Interviewer: The starting design is a 74-residue minibinder against an EthD domain-containing protein.

Target: MNTEKFVRVTMLFKKNPGMSDERFNEYWAHIHGPLCIDWMKRYGILKCAQKHINKDGMKHLATTLPAWPLSTFDAIEDFYVRELKDFTDAILDDFYQNTLLPDAGVFADAASIFLSVGEDYIVVDDGKVIEQHERDYHCA

Starting design: MSEKERKALEIYREIRDWVRKQIRANARALRRLEKRLGGNISPPDREQYESAARILKRQERKLSRKIRKLEEAS

Backbone model:
Amino acid sequence: MNTEKFVRVTMLFKKNPGMSDERFNEYWAHIHGPLCIDWMKRYGILKCAQKHINKDGMKHLATTLPAWPLSTFDAIEDFYVRELKDFTDAILDDFYQNTLLPDAGVFADAASIFLSVGEDYIVVDDGKVIEQHERDYHCA
Amino acid sequence: MSEKERKALEIYREIRDWVRKQIRANARALRRLEKRLGGNISPPDREQYESAARILKRQERKLSRKIRKLEEAS
């Protein structure tokens, strides 16, 4: 899928204090994820990806690349939409507010949630250089 | 029962308890919305809650089957 055509909204958060990684990963992927599917389809979410932190991978990075500090977020979730309004409409939906957001409270620390929005500029995809792009960032 | 199996049983039981709580919470959310809006809740909005209820109940059943298999192995 050429994701350059879409808006990417990223949600970053920490798991609830005292929650084990096993319980966090299980609930987020297997309970919460499926619970969100119909809502995502209704609001035109084109792709939703959950990034589950690889703890062994984090240890490897800390050992081999110590000049760069590690992120402290436990989770990153990306949503791709045709326009930002699709995402904000999805969040403001009564069902999201009344069921999905409280369900996220099982595993996510709500006070830790950060948002970012942007667009992909895909330099290499599947090992191949991408030479034509949806956007041009050359200075005027 | 192995230590790994005992740990899995503990995890599945806890997750099932959370799922059961969310089944009740979702049902309460729909009832509150129906009370607030009377008969004015749109069919698509109602369907989101009803679909969530079906999904949560399916997950509860899957967890219960996993738990029973582990209990029978003990």
């Amino acid at each position: 899928m050429n994701t350059e055509k879409f808006v990417r909204v990223t949600m970053l958060f920490k798991k609830n204090p005292g929650m084990s990684d096993e319980r966090f990963n299980e609930y987020w992927a297997h309970i919460h994820g499926p619970l969100c599917i119909d809502w995502m389809k209704r609001y035109g979410i084109l792709k939703c990806a959950q990034k589950h932190i690889n703890k062994d991978g984090m240890k490897h990075l800390a050992t081999t690349l110590p000049a760069w500090p590690l992120s402290t977020f436990d989770a990153i979730e990306d949503f791709y939409v045709r326009e930002l309004k699709d995402f904000t409409d999805a969040i403001l939906d009564d069902f999201y507010q009344n069921t999905l957001l409280p369900d996220a409270g099982v595993f996510a620390d709500a006070a830790s949630i950060f948002l970012s929005v942007g667009e992909d500029y895909i330099v290499v995809d599947d090992g191949k250089v991408i030479e034509q792009h949806e956007r041009d960032y050359h200075c005027a | 029962m192995s230590e790994k199996e005992r740990k899995a049983l503990e995890i599945y039981r806890e997750i099932r308890d959370w799922v059961r709580k969310q089944i009740r919470a979702n049902a309460r959310a729909l009832r509150r919305l129906e009370k607030r809006l009377g008969g004015n809740i749109s069919p698509p909005d109602r369907e989101q809650y009803e679909s969530a209820a079906r999904i949560l109940k399916r997950q509860e059943r899957k967890l219960s089957r996993k738990i029973r298999k582990l209990e029978e192995a003990s």

How does it sit on the target?

Designer: Every structure and binding outcome here is a computational prediction rather than a measurement. The binder lays two helices across a mostly helical surface. On the first, Trp18 lies against the target's Met19, Arg23, Tyr27 and Val106, while Ile15 and Val19 meet the target's Ile31. On the second, Gln48, Tyr49 and Ala52 gather around the target's Phe95, and Ile55 and Leu56 cover its Leu35. This design is the parent sequence until a mutant improves on it and takes its place.

Interviewer: Is Q48E a gain-of-affinity mutation?

Designer: No, predicted affinity falls sharply. The binder's Gln48 rests against the target's Arg42 and Phe95 and hydrogen-bonds to its Asp93. With glutamate, no reliable binding arrangement emerges. A negative charge beside that aspartate is a plausible cause.

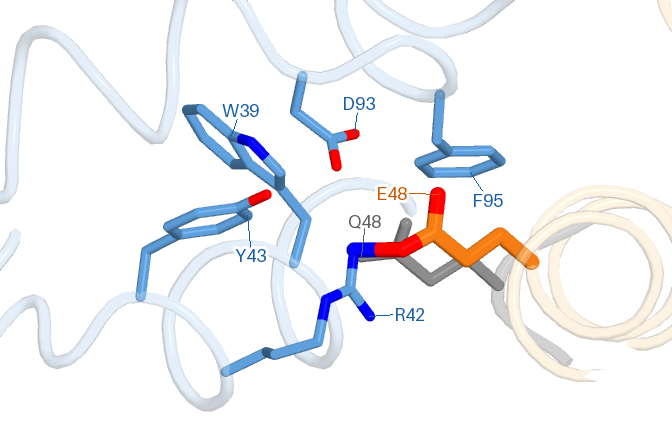
Q48E near Arg42, Asp93 and Phe95, with the old side chain gray, the new one orange and target residues blue. The close-ups each come from a single predicted structure, whose polar contacts are dashed; some don't hold up in repeat predictions, and the text doesn't count them.

Interviewer: Would the Q59Y mutant hurt the binder's grip?

Designer: Yes, it is expected to weaken binding greatly. Gln59, on the second helix, hydrogen-bonds to the backbone of the target's His30. Tyrosine stays against the target's Ile31 but bonds to its Glu26 instead. Elsewhere the binder's Ile15 gains a contact while Ile11, Val19 and Gln48 lose some, suggesting that the ring shifts the whole binder.

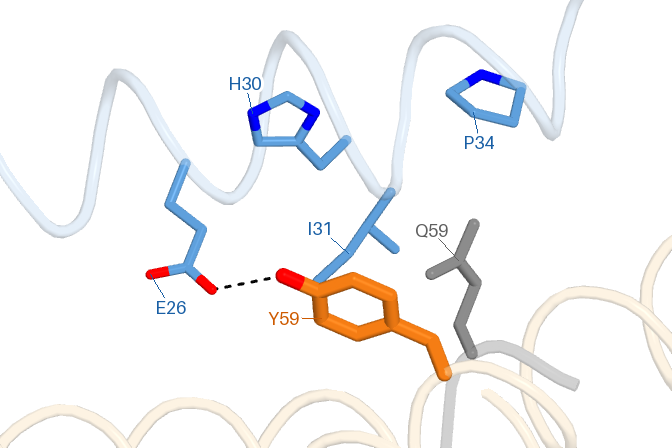
Q59Y beside the target's Glu26, His30 and Ile31.

Interviewer: How would you characterise the impact of A29N on the bound state?

Designer: The modelled bound state is destabilised. Ala29, on the first helix, touches the target's Asn98. Asparagine keeps that contact and adds hydrogen bonds to that residue's backbone and to the target's Thr99. The contacts don't explain the loss, though new bonds may not repay the cost of pulling an amide out of water.

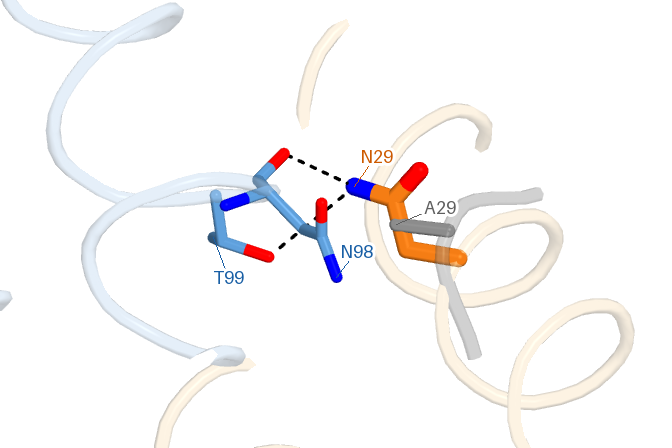
A29N beside the target's Asn98 and Thr99.

Interviewer: Is complex formation favoured or disfavoured by D45N?

Designer: Disfavoured, in the prediction. Asp45, early in the second helix, forms a salt bridge with the target's Arg42 but sits near its Asp93. Asparagine removes both attraction and repulsion, leaving only glancing contact. The links from the binder's Arg36 and Gln48 to the target's Asp94 and Asp93 also go. The bridge seems to outweigh the repulsion.

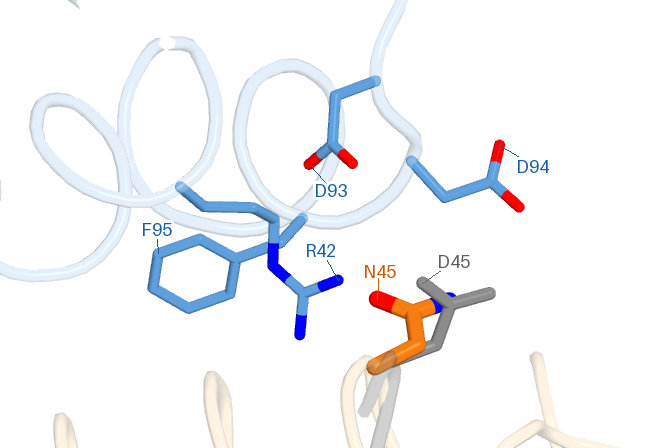
D45N near the target's Arg42, Asp93 and Asp94.

Interviewer: Does the N26E mutant hold on to the target more tightly?

Designer: Seemingly not; its predicted grip loosens drastically. Asn26, on the first helix, sits against the target's Thr99 and hydrogen-bonds to it. The mutant cannot be placed with confidence. Glutamate is longer, cannot donate a side-chain hydrogen bond, and may be repelled by this acidic part of the target.

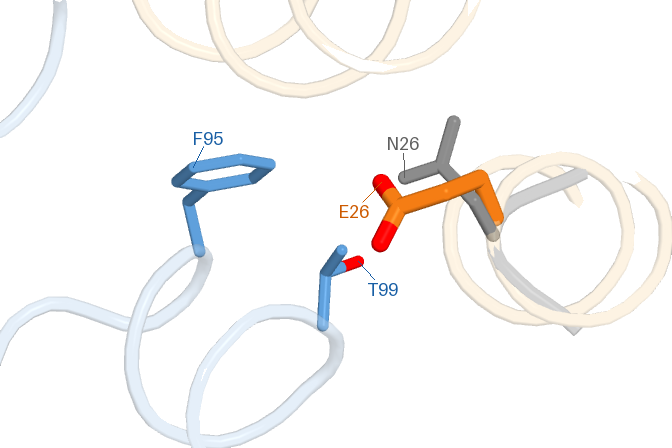
N26E laid onto the parent's pose, beside the target's Phe95 and Thr99.

Interviewer: Do I41L and A52G together bring a gain of affinity?

Designer: No, predicted affinity is about the same, so neither is kept. Binder position 41 is in a loop and makes no lasting target contact with either side chain. Ala52 leans on the target's Phe95, whereas glycine only grazes that ring and Leu35. Losing the methyl group appears tolerable in this pair.

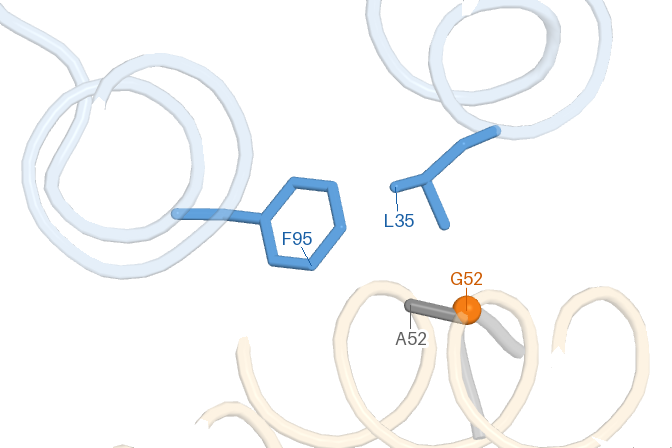
A52G beside the target's Leu35 and Phe95.

Interviewer: Would Q22I hurt the binder's grip?

Designer: Yes, it is predicted to weaken binding. At this first-helix position, both side chains meet the target's Asp103 and Val106. However, the binder's Gln48 and Gln59 lose their hydrogen bonds, and its Ile55 leaves the target's Pro34. A branched, nonpolar group may be a poor neighbour for aspartate and alter how the helices settle.

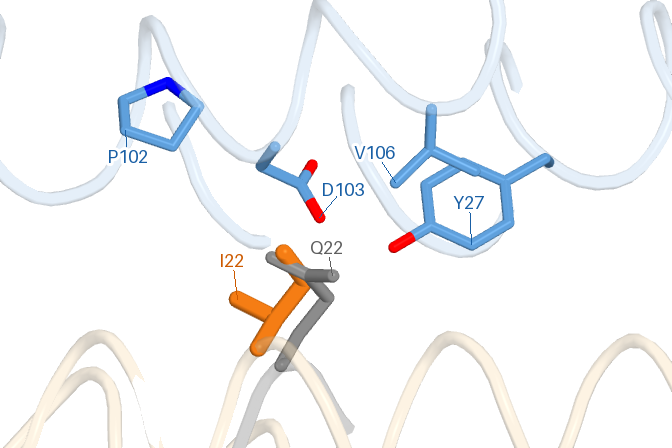
Q22I beside the target's Asp103 and Val106.

Interviewer: What does Q48F do to the bound state?

Designer: It strongly destabilises the computed complex. Where glutamine fits among the target's Arg42, Asp93 and Phe95, phenylalanine leaves the binder with no dependable placement. The rigid ring cannot replace the hydrogen bond and may be too bulky for the space.

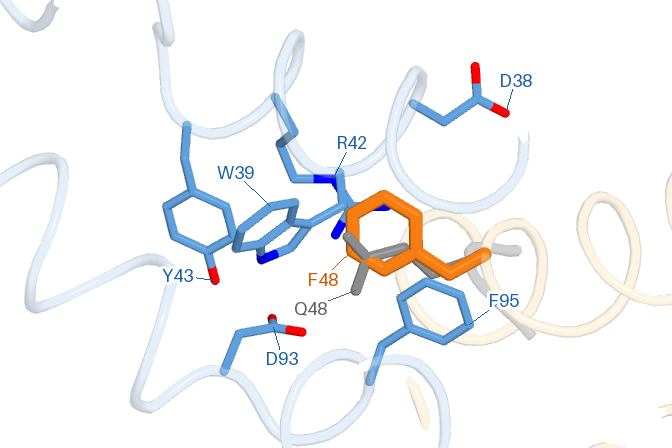
Q48F among the target's Trp39, Arg42, Asp93 and Phe95.

Interviewer: Does S51R favour or disfavour complex formation?

Designer: It is predicted to disfavour it. Ser51, on the second helix, hydrogen-bonds to the target's Asp38. Arginine lies along that aspartate and makes a salt bridge, but the binder's Gln48 loses its bond to the target's Asp93. Perhaps the bridge cannot repay that disturbance and the cost of immobilising a long side chain.

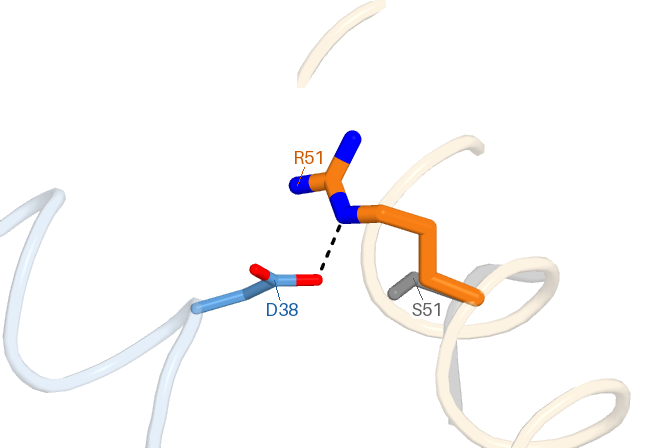
S51R beside the target's Asp38.

Interviewer: Does the A52L mutant hold on more tightly?

Designer: Seemingly not; its modelled grip is far looser. Alanine sits directly against the target's Phe95, and with leucine no convincing complex appears. Since glycine seems tolerated, the likely problem is room: a larger side chain would hold the surfaces apart.

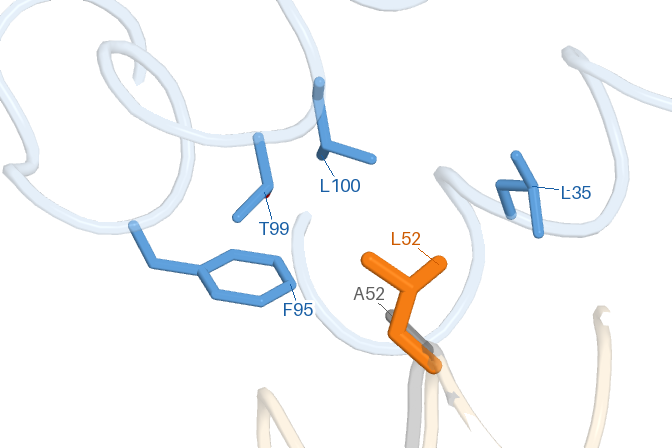
A52L among the target's Leu35, Phe95, Thr99 and Leu100.

Interviewer: Is L33A a gain-of-affinity mutation?

Designer: Yes, predicted affinity improves, and L33A joins the parent sequence. Leu33, on the first helix, only brushes the target's Asp94, and alanine makes no persistent contact. That leaves the gain largely unexplained, although trimming a greasy group beside a charged residue may help.

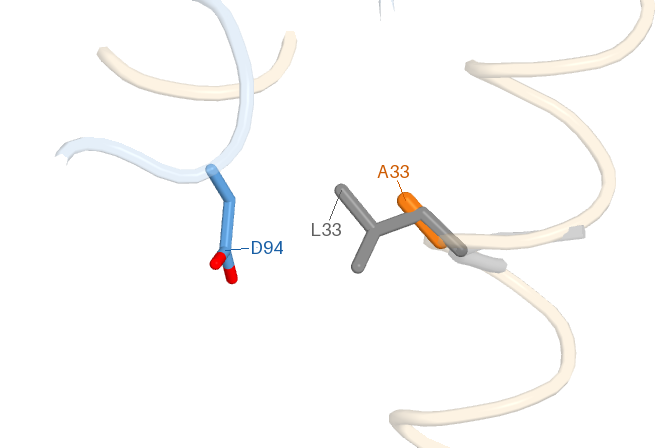
L33A near the target's Asp94.

Interviewer: Would Y49W with A52L hurt the grip of that new parent?

Designer: Yes, binding is expected to weaken severely. The binder's Tyr49 and Ala52 both touch the target's Phe95, and the tyrosine hydrogen-bonds to the target's Asn98. The double mutant finds no well-defined position. A52L is damaging alone, so tryptophan's share cannot be judged.

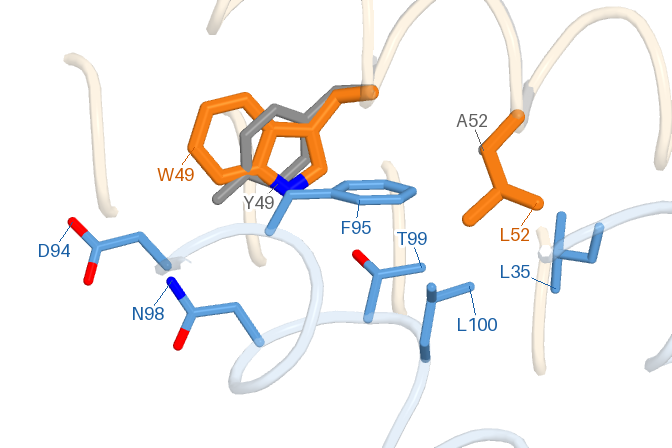
Y49W and A52L laid onto the parent's pose, near the target's Leu35, Phe95 and Asn98.

Interviewer: How would you characterise the impact of Q22R on the bound state?

Designer: The predicted bound state is stabilised, and Q22R is carried forward. In the current parent, Gln22 touches the target's Val106 and hydrogen-bonds to its Asp103. Arginine keeps both neighbours, forms a salt bridge with the aspartate, reaches the target's Pro102 and bonds to the backbone of its Thr99. A long, positive hydrogen-bond donor seems to suit this patch in a way isoleucine cannot.

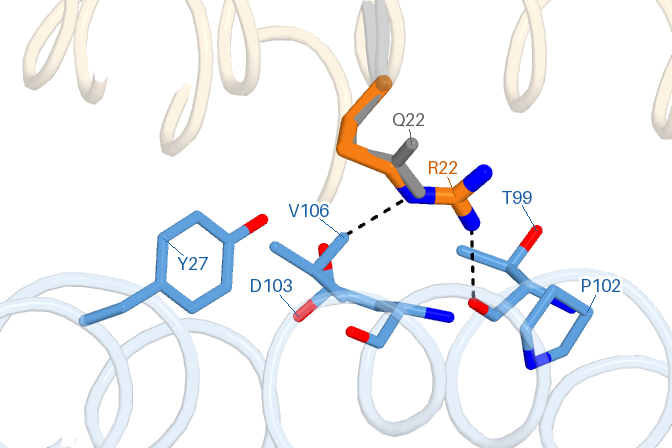
Q22R among the target's Thr99, Pro102, Asp103 and Val106.

Interviewer: Is complex formation favoured or disfavoured by I15Y?

Designer: Heavily disfavoured, as computed. Ile15, on the first helix, nestles against the target's Glu26 and Ile31. With tyrosine there is no trustworthy bound structure to inspect, but the large ring probably overfills that space.

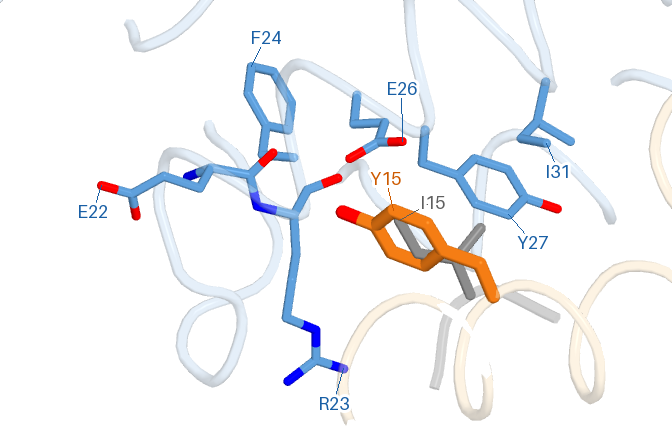
I15Y near the target's Arg23, Glu26, Tyr27 and Ile31.

Interviewer: Does the I55Y mutant hold the target more tightly?

Designer: Seemingly not; its predicted grip stays similar, and the parent stands. Ile55 covers the target's Pro34 and Leu35. Tyrosine does too, while also reaching the target's His30 and Ile31 and hydrogen-bonding to their backbone. The binder's Gln59 loses its own bonds to those residues, so the exchange may simply cancel out.

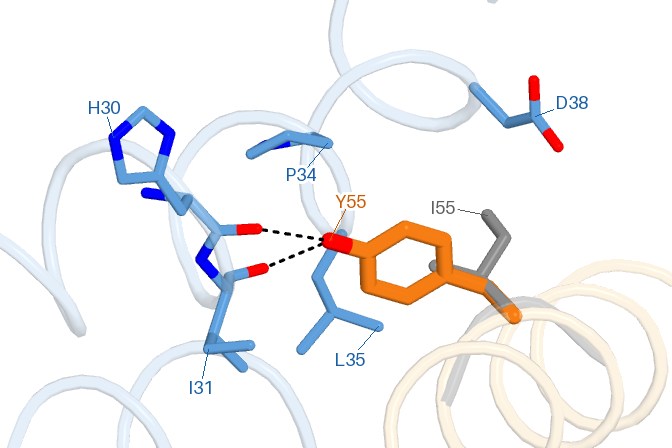
I55Y beside the target's His30, Ile31, Pro34 and Leu35.

Interviewer: Do E14D and I55T together raise affinity?

Designer: Yes, predicted affinity improves, and both enter the parent sequence. On the first helix, Asp14 preserves glutamate's contact and salt bridge with the target's Arg23, although the binder's Glu10 loses its bridge to that arginine. On the second, Thr55 retains the target's Leu35 but gives up its Pro34. These contacts don't account for the gain, and neither mutation can be credited alone.

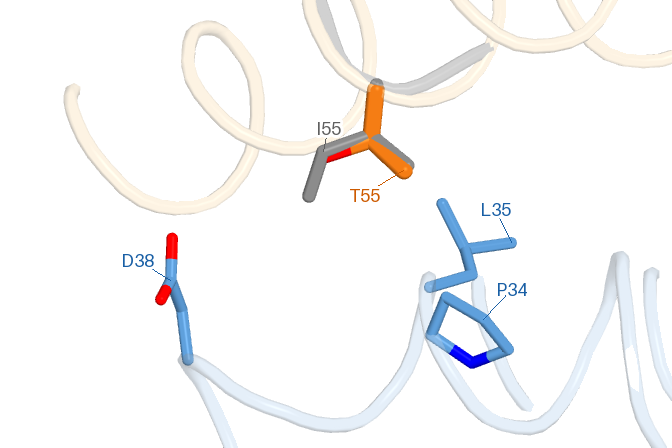
I55T near the target's Pro34, Leu35 and Asp38.

Interviewer: Would A52G with S74A hurt the binder's grip?

Designer: No, binding is expected to hold steady, and neither is adopted. Glycine again trades alanine's contact with the target's Phe95 for a faint touch. The binder's Tyr49 switches its hydrogen bonding from the target's Asn98 to Asp94, which also gains a salt bridge from the binder's Arg36. Position 74, at the binder's end, has no stable target contact either way.

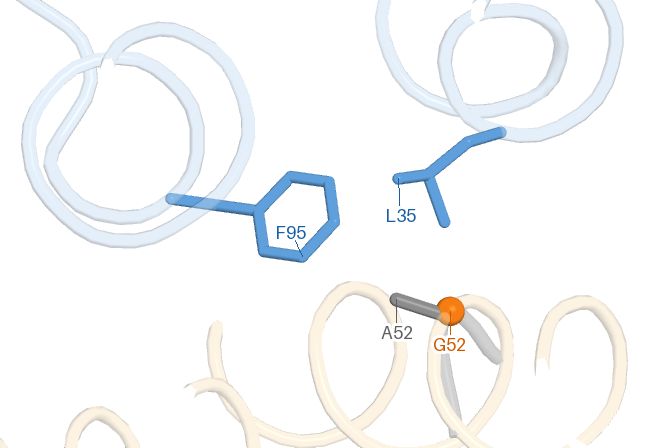
A52G near the target's Leu35 and Phe95.

Interviewer: How do I15V and Q48L together affect the bound state?

Designer: Its computed stability is essentially unaltered, so the parent stays. Valine keeps isoleucine's contacts with the target's Glu26 and Ile31. Leucine keeps glutamine's with the target's Arg42 and Phe95 and adds its Asp38. In this parent Gln48 already lacks the bond to the target's Asp93, so moderate size and neutrality may matter more here than hydrogen bonding.

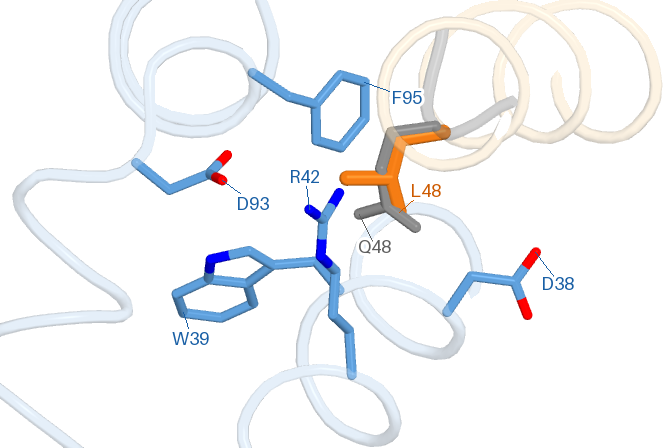
Q48L among the target's Asp38, Arg42 and Phe95.

Interviewer: Is complex formation favoured or disfavoured by P44I?

Designer: Neither; predicted formation is about the same, and the mutation is not kept. Pro44, at the start of the second helix, skims the target's Arg42. Isoleucine makes fuller contact, but that apparently adds little at the edge of the interface.

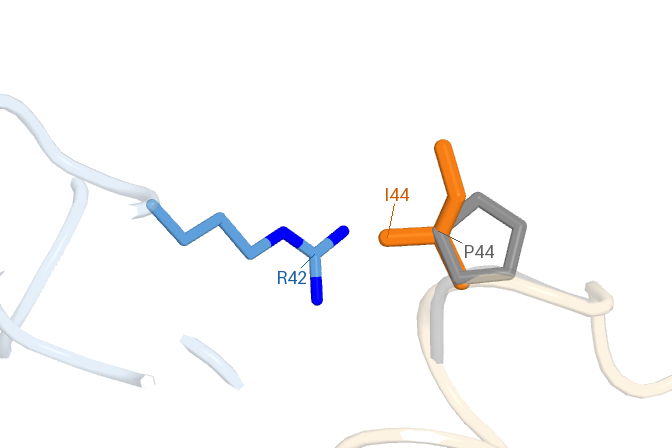
P44I beside the target's Arg42.

Interviewer: Which design comes out best overall?

Designer: The one carrying E14D, Q22R, L33A and I55T. It is predicted to bind far better than the starting design, with a confidently modelled interface.

Final design: MSEKERKALEIYRDIRDWVRKRIRANARALRRAEKRLGGNISPPDREQYESAARTLKRQERKLSRKIRKLEEAS

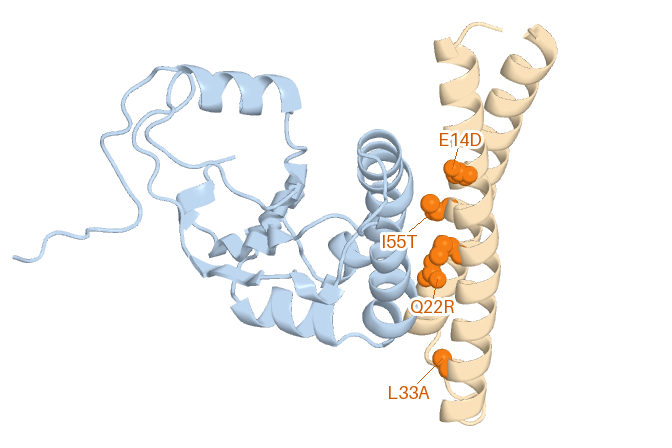
The whole final complex, with the target pale blue, the binder pale orange and the side chains that differ from the start as orange spheres.

Interviewer: What does this target want from a binder?

Designer: The predictions favour a closely fitting, largely nonpolar core. The binder's Ile15, Trp18 and Val19 cover the region around the target's Tyr27 and Ile31, its Gln48, Tyr49 and Ala52 surround the target's Phe95, and its Leu56 meets the target's Leu35. Binder position 15 suits a compact aliphatic side chain, 48 a medium-sized neutral one, and 52 a very small one. Position 55 is more permissive, and alanine does better than asparagine at 29 and leucine at 33.

Around that core, they favour well-placed polar partners. The binder's Arg22 pairs with the target's Asp103, its Asp45 with the target's Arg42, and an acid at 14 with the target's Arg23. The binder's Asn26 and Gln59 offer neutral amides to the target's Thr99 and the backbone around its His30.

They argue against aromatic rings at binder positions 15, 48 and 59, leucine at 52, glutamate at 26 or 48, isoleucine at 22, and removing the charge at 45. An added hydrogen bond or salt bridge is not enough by itself: asparagine at 29 and arginine at 51 both make new polar contacts, yet both lower predicted affinity.